The target is a bacterial acyl-CoA thioesterase, an enzyme that hydrolyzes acyl-CoA thioesters. Its binding site combines a β-strand with neighboring helices and loops.

Target sequence: MSAEPFLYPYTIGLHDSDAAGIIFSANLFRICHEAYAAMMDELGFSIGYLLKHRPFGVPLVHLDGDFMQPSRVGDHVTIEVRIVELNRSSYKVEYTLRTPDGTACARAATVHVVVDTKTYKSIPMPENFRAALSRHYLPE

Starting minibinder, 67 residues: HRDYSYEDVWAEVLAALQRALRAASSSEGDYRIKVDVDIYEKGGGLYAHLRIRFYDDKYSEYIVELQ

Predicted complex (target, then binder):
């Protein structure tokens, strides 16, 4: 099987928590964004490249999260990133934050639409981008 | 001018979520919650509709204009 999840190891830091050392759930979305950005870079469509050269845009239109168990400063987690929907003009990404024992402590999802950067209307996903995303396409 | 690419939207949504979660707050942090956010255009502006549901069925809802 050629498709596989993208794995992003992360250690929960002080900057991810409030003054009491408890992780804010909103910061889990920031960590998910870091994992997503790393995957996009690996695929050859880094965020920096897309912002600079503007071949197309991929704005976020939806996100959700389920924060099941607390995370603490110093925890070594892995964010598993999977493309779970790969549509004509959009894609859905799922993130699972796992502790070393394999427990899923949080889950998130994002939906992105491919747009023309001048009109901001949806366009068919460019074929080279579709091919890149397919490397991590693991539908539910 | 302003480009509402996914990077700008992520940062603004994160800031809005942090404010909303503090307003709905537990003093022990944020776990056992579900969050849902839709981003949409209306009247030339960009908006985030935030829905926060605690496992004990407490519910908060916010609409925020994104910068």
């Amino acid at each position: 099987m050629s498709a596989e999840p993208f794995l992003y190891p992360y250690t929960i830091g002080l900057h991810d928590s409030d003054a009491a050392g408890i992780i804010f759930s909103a910061n889990l979305f920031r960590i998910c964004h870091e994992a997503y950005a790393a995957m996009m870079d690996e695929l050859g469509f880094s965020i920096g490249y897309l912002l600079k050269h503007r071949p197309f845009g991929v704005p976020l239109v939806h996100l959700d999260g389920d924060f099941m168990q607390p995370s603490r400063v110093g925890d070594h987690v892995t964010i598993e990133v999977r493309i779970v929907e790969l549509n004509r003009s959009s894609y859905k990404v799922e993130y699972t934050l796992r502790t070393p024992d394999g427990t899923a402590c949080a889950r998130a999802a994002t939906v992105h639409v491919v747009v023309d950067t001048k009109t901001y209307k949806s366009i068919p996903m460019p074929e080279n981008f579709r091919a890149a995303l397919s490397r991590h396409y693991l539908p539910e | 001018h302003r480009d509402y690419s996914y990077e700008d939207v992520w940062a603004e949504v994160l800031a809005a979520l942090q404010r909303a979660l503090r307003a709905a707050s537990s003093s022990e942090g944020d776990y056992r919650i579900k969050v849902d956010v839709d981003i949409y255009e209306k009247g030339g502006g960009l908006y985030a509709h935030l829905r926060i549901r605690f496992y004990d069925d407490k519910y908060s809802e916010y609409i925020v204009e994104l910068q």

All structures here are computed models, and all binding outcomes are predictions drawn from them, not measurements. Each round modifies the parent, meaning the best design so far. Residues belong to the binder unless marked as the target's.

## Round 1

We begin with D3→E, L21→S, G29→S and Y55→F. In the parent, D3 forms a salt bridge with target R54, L21 rests on target A26, Y55 hydrogen-bonds to target D66, and G29 has no stable partner.

In predicted binding, the parent has a large advantage. E3 keeps the bridge, but S21 and F55 disengage, and D30 leaves target F24 and S25. Lost helix packing may contribute, though no substitution is isolated.

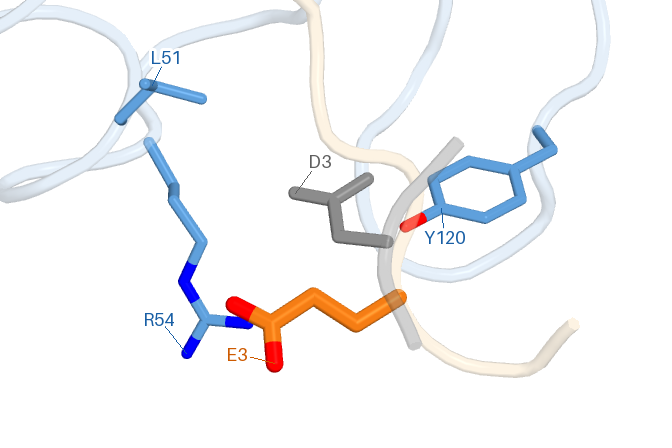
D3→E near target L51, R54 and Y120, with the old side chain gray, the new orange and target residues blue. Here and below, any dashes link polar atoms that lie close in one sampled model; the text goes by what most predictions agree on, which may be fewer bonds.

## Round 2

Next come Y6→F, R32→K, D36→P and V37→K. Y6 lies against target Y36, I47, L50 and V58, and D36 near target D64. R32 and V37 pair through their backbones with target F67 and L63, respectively.

The variant's modeled affinity appears far lower than the parent's, and no reliable binding arrangement emerges. Proline may distort the binder's strand, while lysine puts charge where valine met target L63.

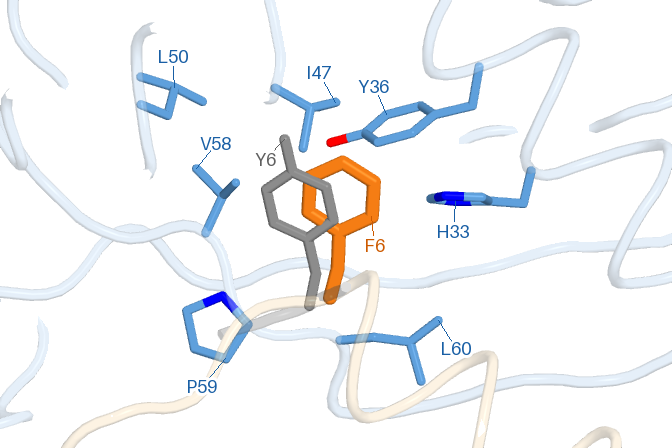
Y6→F among target Y36, I47, L50 and V58.

## Round 3

This round combines E7→L, E28→R and V37→S. E7 touches target I47 and L51, E28 is free, and V37 meets target L63 with both backbone and side chain.

Set against the parent, predicted affinity comes out far behind. L7 loses contact, and S37 keeps its backbone hydrogen bonds but not its packing. Strand pairing probably needs nonpolar side-chain support.

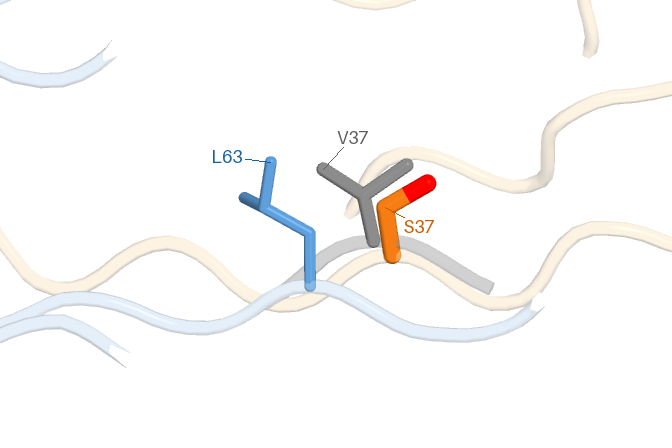
V37→S beside target L63.

## Round 4

Consider V9→N, R32→V and K34→R. V9 grazes target L60, R32 pairs with the backbone of target F67, and K34 forms a salt bridge with target D66.

The predicted binding advantage goes to the variant, which becomes the parent. The binder shifts, and D30 releases the target. N9 contacts target P59 and L60, hydrogen-bonding to the latter's backbone; V32 meets target S25 and F67; and R34 bridges target D64 and D66. Arginine's broad charged group plausibly suits these acids, though any of the substitutions may contribute.

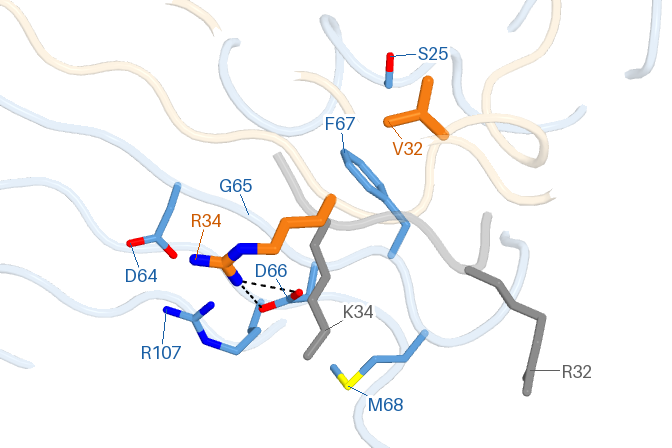
K34→R and R32→V near target S25, D64, D66 and F67.

## Round 5

Now take D8→S, V13→Y and I33→L. D8 hydrogen-bonds to target H33 and touches target I47, V13 contacts target L60, and I33 pairs with the backbone of target F67.

Computed affinity seems lower than the parent's. S8 loses the hydrogen bond, while Y13 and L33 keep their partners. N9 leaves target L60 and L17 leaves target F29, perhaps because bulky tyrosine displaces the helix.

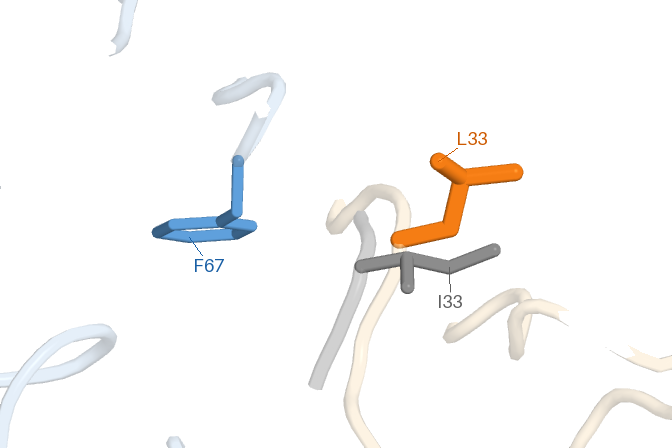
I33→L beside target F67.

## Round 6

The substitutions are Y4→D, Y6→L, E7→L and D8→F. Y4 is free, and Y6 contacts target V58, P59 and Y120. E7 reaches target L50, L51, R54 and T117, and D8 meets target H33 and I47.

Predicted affinity comes out ahead, and this variant becomes the parent. D4 takes over E7's salt bridge to target R54. L6 and L7 lean on target Y120, L7 pairs with the backbone of target V58, and F8 settles against target L50, L51, G57 and V58. Covering this largely nonpolar surface likely helps.

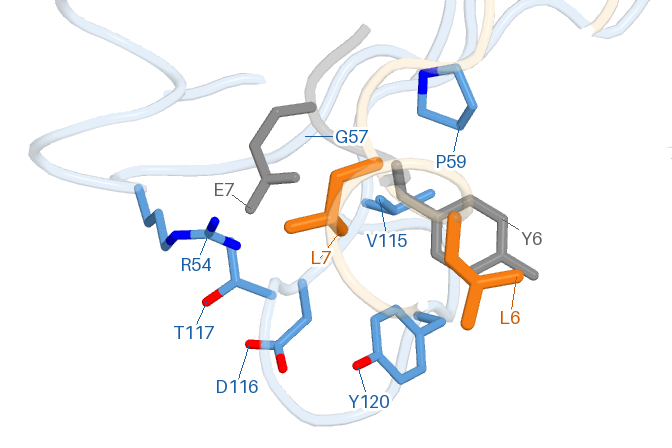
E7→L and Y6→L near target G57, T117 and Y120.

## Round 7

Here we have R22→K, D36→T and I39→V. R22 has no lasting contact, D36 sits near the like charge of target D64, and I39 touches target L60 and V61.

Predicted binding is a tie, so the parent stays. T36 only brushes the target, and V39 retains packing and backbone pairing with target V61. Relief of repulsion may offset the lost contact with target L60, or both effects may be small.

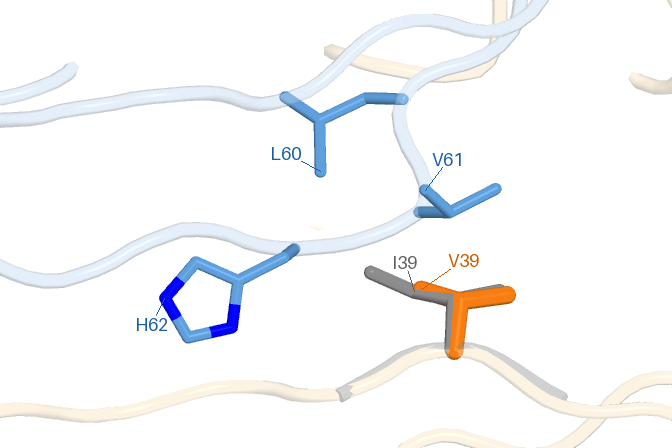
I39→V beside target L60, V61 and H62.

## Round 8

This variant carries D3→E, L6→R, L17→F and L21→R. D3 and L6 touch target Y120, L17 meets target F29, and L21 covers target S25 and A26.

Modeled affinity appears about the same, and the parent is kept. E3 and R6 still reach target Y120. F17 extends onto target S25 and A26, possibly compensating as R21 withdraws.

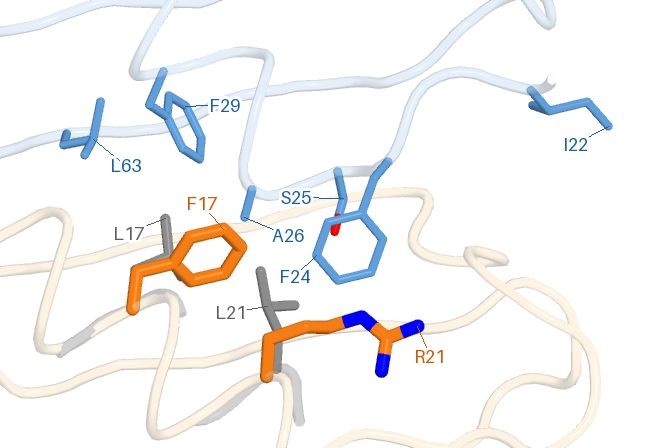
L17→F and L21→R near target F24, S25, A26 and F29.

## Round 9

Consider L6→H, L17→N, V37→Y and I39→W. The leucines contact target Y120 and F29, respectively, while V37 lies on target L63 and I39 on target L60 and V61.

Predicted affinity falls far behind the parent's, with no dependable placement of the binder. The large aromatics may crowd the paired strands, and asparagine is probably a poor partner for target F29.

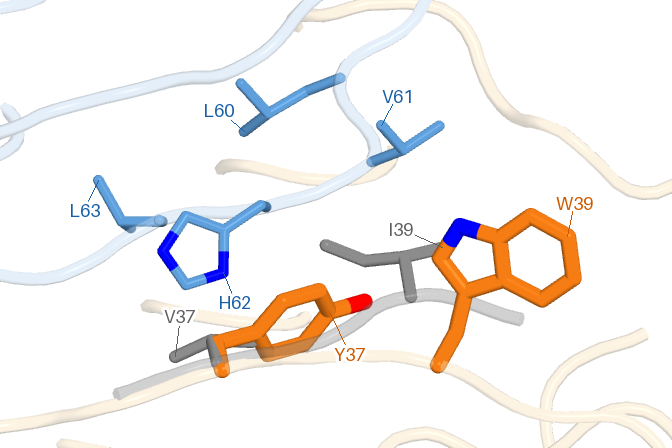
V37→Y and I39→W along target L60 through L63.

## Round 10

Next are L14→M, Y31→F and I39→R. L14 touches target F29 and R30, Y31 is free, and I39 sits against target L60 and V61.

In predicted binding, the advantage lies heavily with the parent. R39 turns to hydrogen-bond with the backbone of target Y120, and the strand slips register: F31 replaces I33 opposite target F67. Charge at a nonpolar anchor may drive the slip.

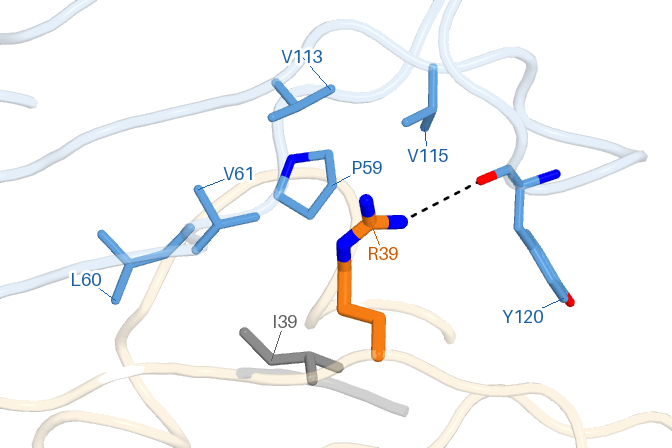
I39→R near target L60, V61 and Y120, with the old binder overlaid on the new pose.

## Round 11

This round brings D3→L, V13→T and Q18→H, at positions contacting target Y120, L60 and A26, respectively.

The variant's computed affinity seems lower than the parent's. T13 and H18 keep their partners, but the binder shifts: L3 and L6 lose target Y120, and F8 loses target V58. A loosened N-terminal segment could explain the decline.

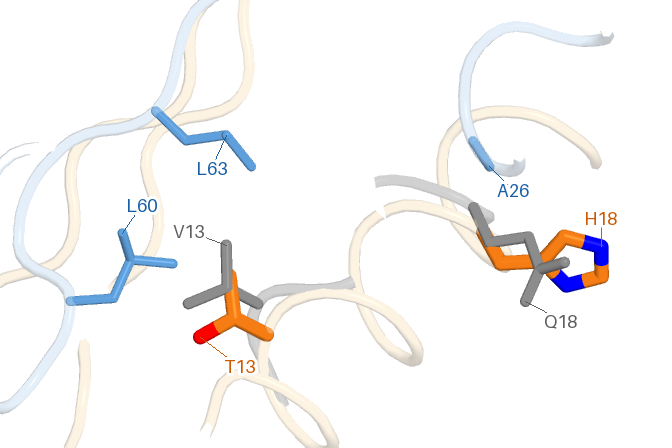
V13→T and Q18→H near target A26, L60 and L63.

## Round 12

Now take L6→T, Y31→E and I33→L. L6 touches target Y120, Y31 has no stable partner, and I33 pairs with the backbone of target F67.

Predicted affinity comes out about even, leaving the parent in place. T6 and L33 preserve those contacts, and E31 stays free. Position 33 probably tolerates change because it binds through its backbone.

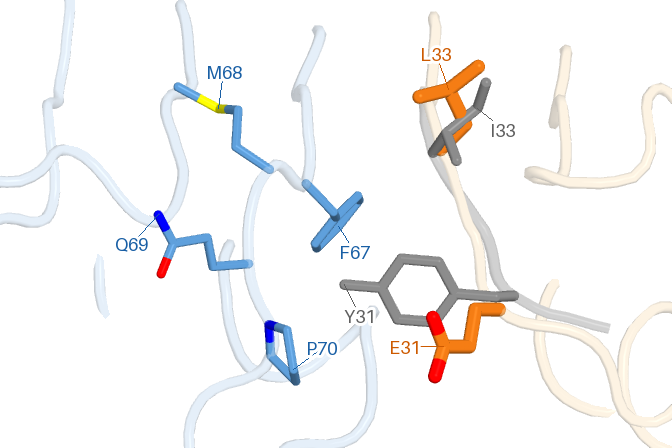
I33→L and Y31→E near target F67 through P70.

## Round 13

The substitutions are L7→M, L14→M, L21→R and R34→F. L7 lies against target G57, T117 and Y120; L14 against target F29 and R30; and L21 against target S25 and A26. R34 bridges target D64 and D66.

The parent holds the advantage in predicted binding. Both methionines retain the old contacts and R21 moves to target F24, but F34 cannot form salt bridges. Their loss is a likely cause.

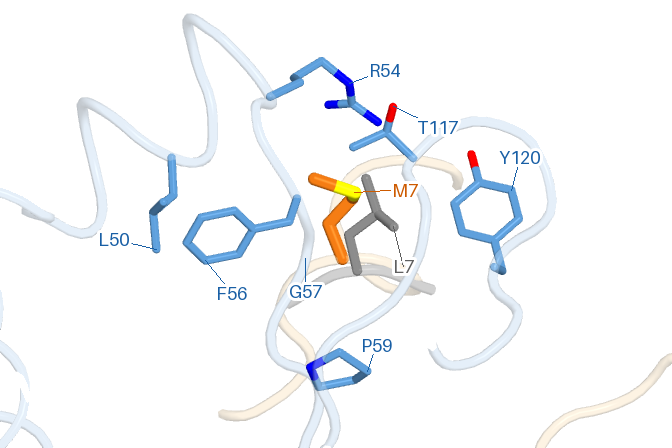
L7→M near target R54, G57, T117 and Y120.

## Round 14

Here we have D4→T, N9→D, L21→G and Y31→H. D4 forms a salt bridge with target R54, N9 bonds to the backbone of target L60, L21 covers target S25 and A26, and Y31 is free.

Modeled affinity appears lower than the parent's, and all those interactions disappear. Aspartate lacks asparagine's side-chain hydrogen-bond donor, and glycine offers little packing or helix stability; either could add to the cost of the missing bridge.

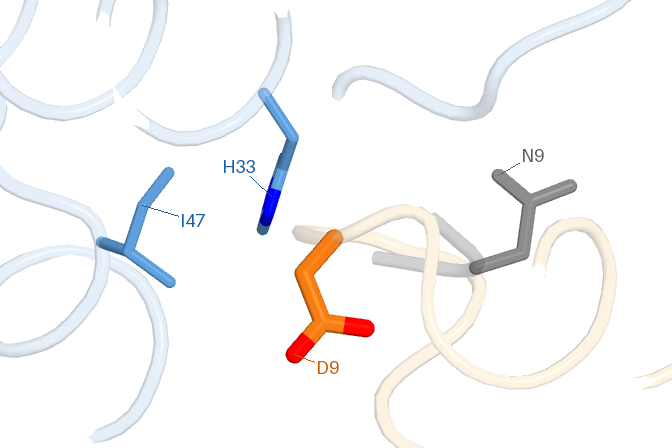
N9→D near target H33 and I47, with the old binder overlaid on the new pose.

## Round 15

This variant carries L7→R, F8→G, V32→T and I39→T. L7 and F8 cover the surface around target L51, V58 and Y120. V32 meets target S25 and F67, and I39 meets target L60 and V61.

Against the parent, predicted affinity comes out far behind, and the complex cannot be modeled with confidence. Removing nonpolar contacts at several sites together is probably too costly.

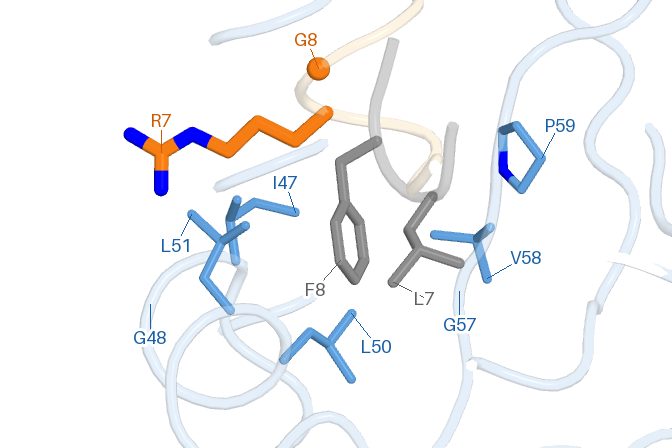
L7→R and F8→G near target L50, L51 and V58, with the variant overlaid on the parent's pose.

## Round 16

Consider D3→E, F8→Y, Q18→E and I33→K. D3 touches target Y120; F8 meets target L50, L51, G57 and V58; Q18 contacts target A26; and I33 pairs with target F67.

In predicted binding, the advantage goes to the variant, which is carried forward. E3, E18 and K33 keep the same partners. Y8 hydrogen-bonds to target H33 while nestling among target Y36, I47, L51 and V58. A ring with a polar tip plausibly suits this pocket, although tyrosine is not tested alone.

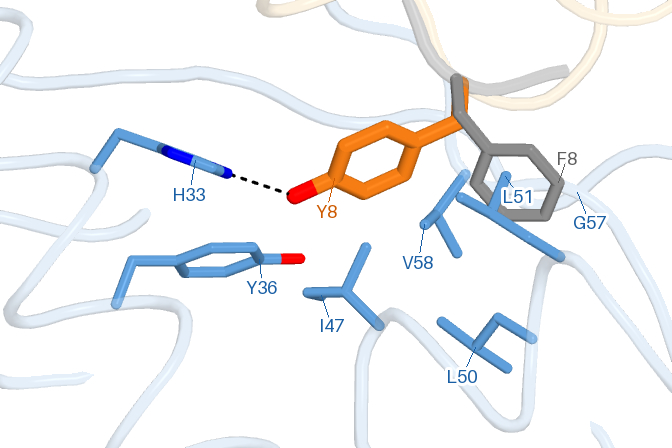
F8→Y among target H33, Y36, I47, L51 and V58.

## What this target wants

The round 16 variant is the best overall, with a confidently modeled interface and far better predicted binding than the start. It carries the substitutions of rounds 4, 6 and 16, with tyrosine superseding phenylalanine at position 8.

Final sequence: HREDSLLYNWAEVLAALERALRAASSSEGDYVKRVDVDIYEKGGGLYAHLRIRFYDDKYSEYIVELQ

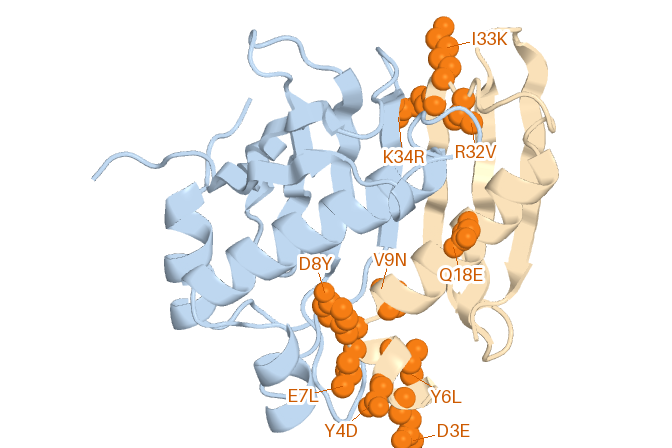
The final complex, with the target pale blue, the binder pale orange and side chains that differ from the start as orange spheres.

The predictions favor a binder strand paired along target V61 through F67. It carries modest nonpolar side chains at 35, 37 and 39, with V32 just before it and R34 facing target D64 and D66.

Near the binder's N-terminus, they favor an acid at 4 for target R54, leucine at 7 against target Y120, tyrosine at 8 beside target H33, and asparagine at 9 for the backbone of target L60. Along the following helix, nonpolar V13, L14, L17 and L21 cover target L60, F29 and A26. W10 also lies in the interface but is never varied. Positions 6, 31 and 33 appear more permissive.

Variants fare poorly in the models when they put proline in the strand, place charged, polar or bulky residues at 37 or 39, strip the packing at 7 and 8, or remove the charge at 34. Because the substitutions always come in groups, each of these preferences remains an inference.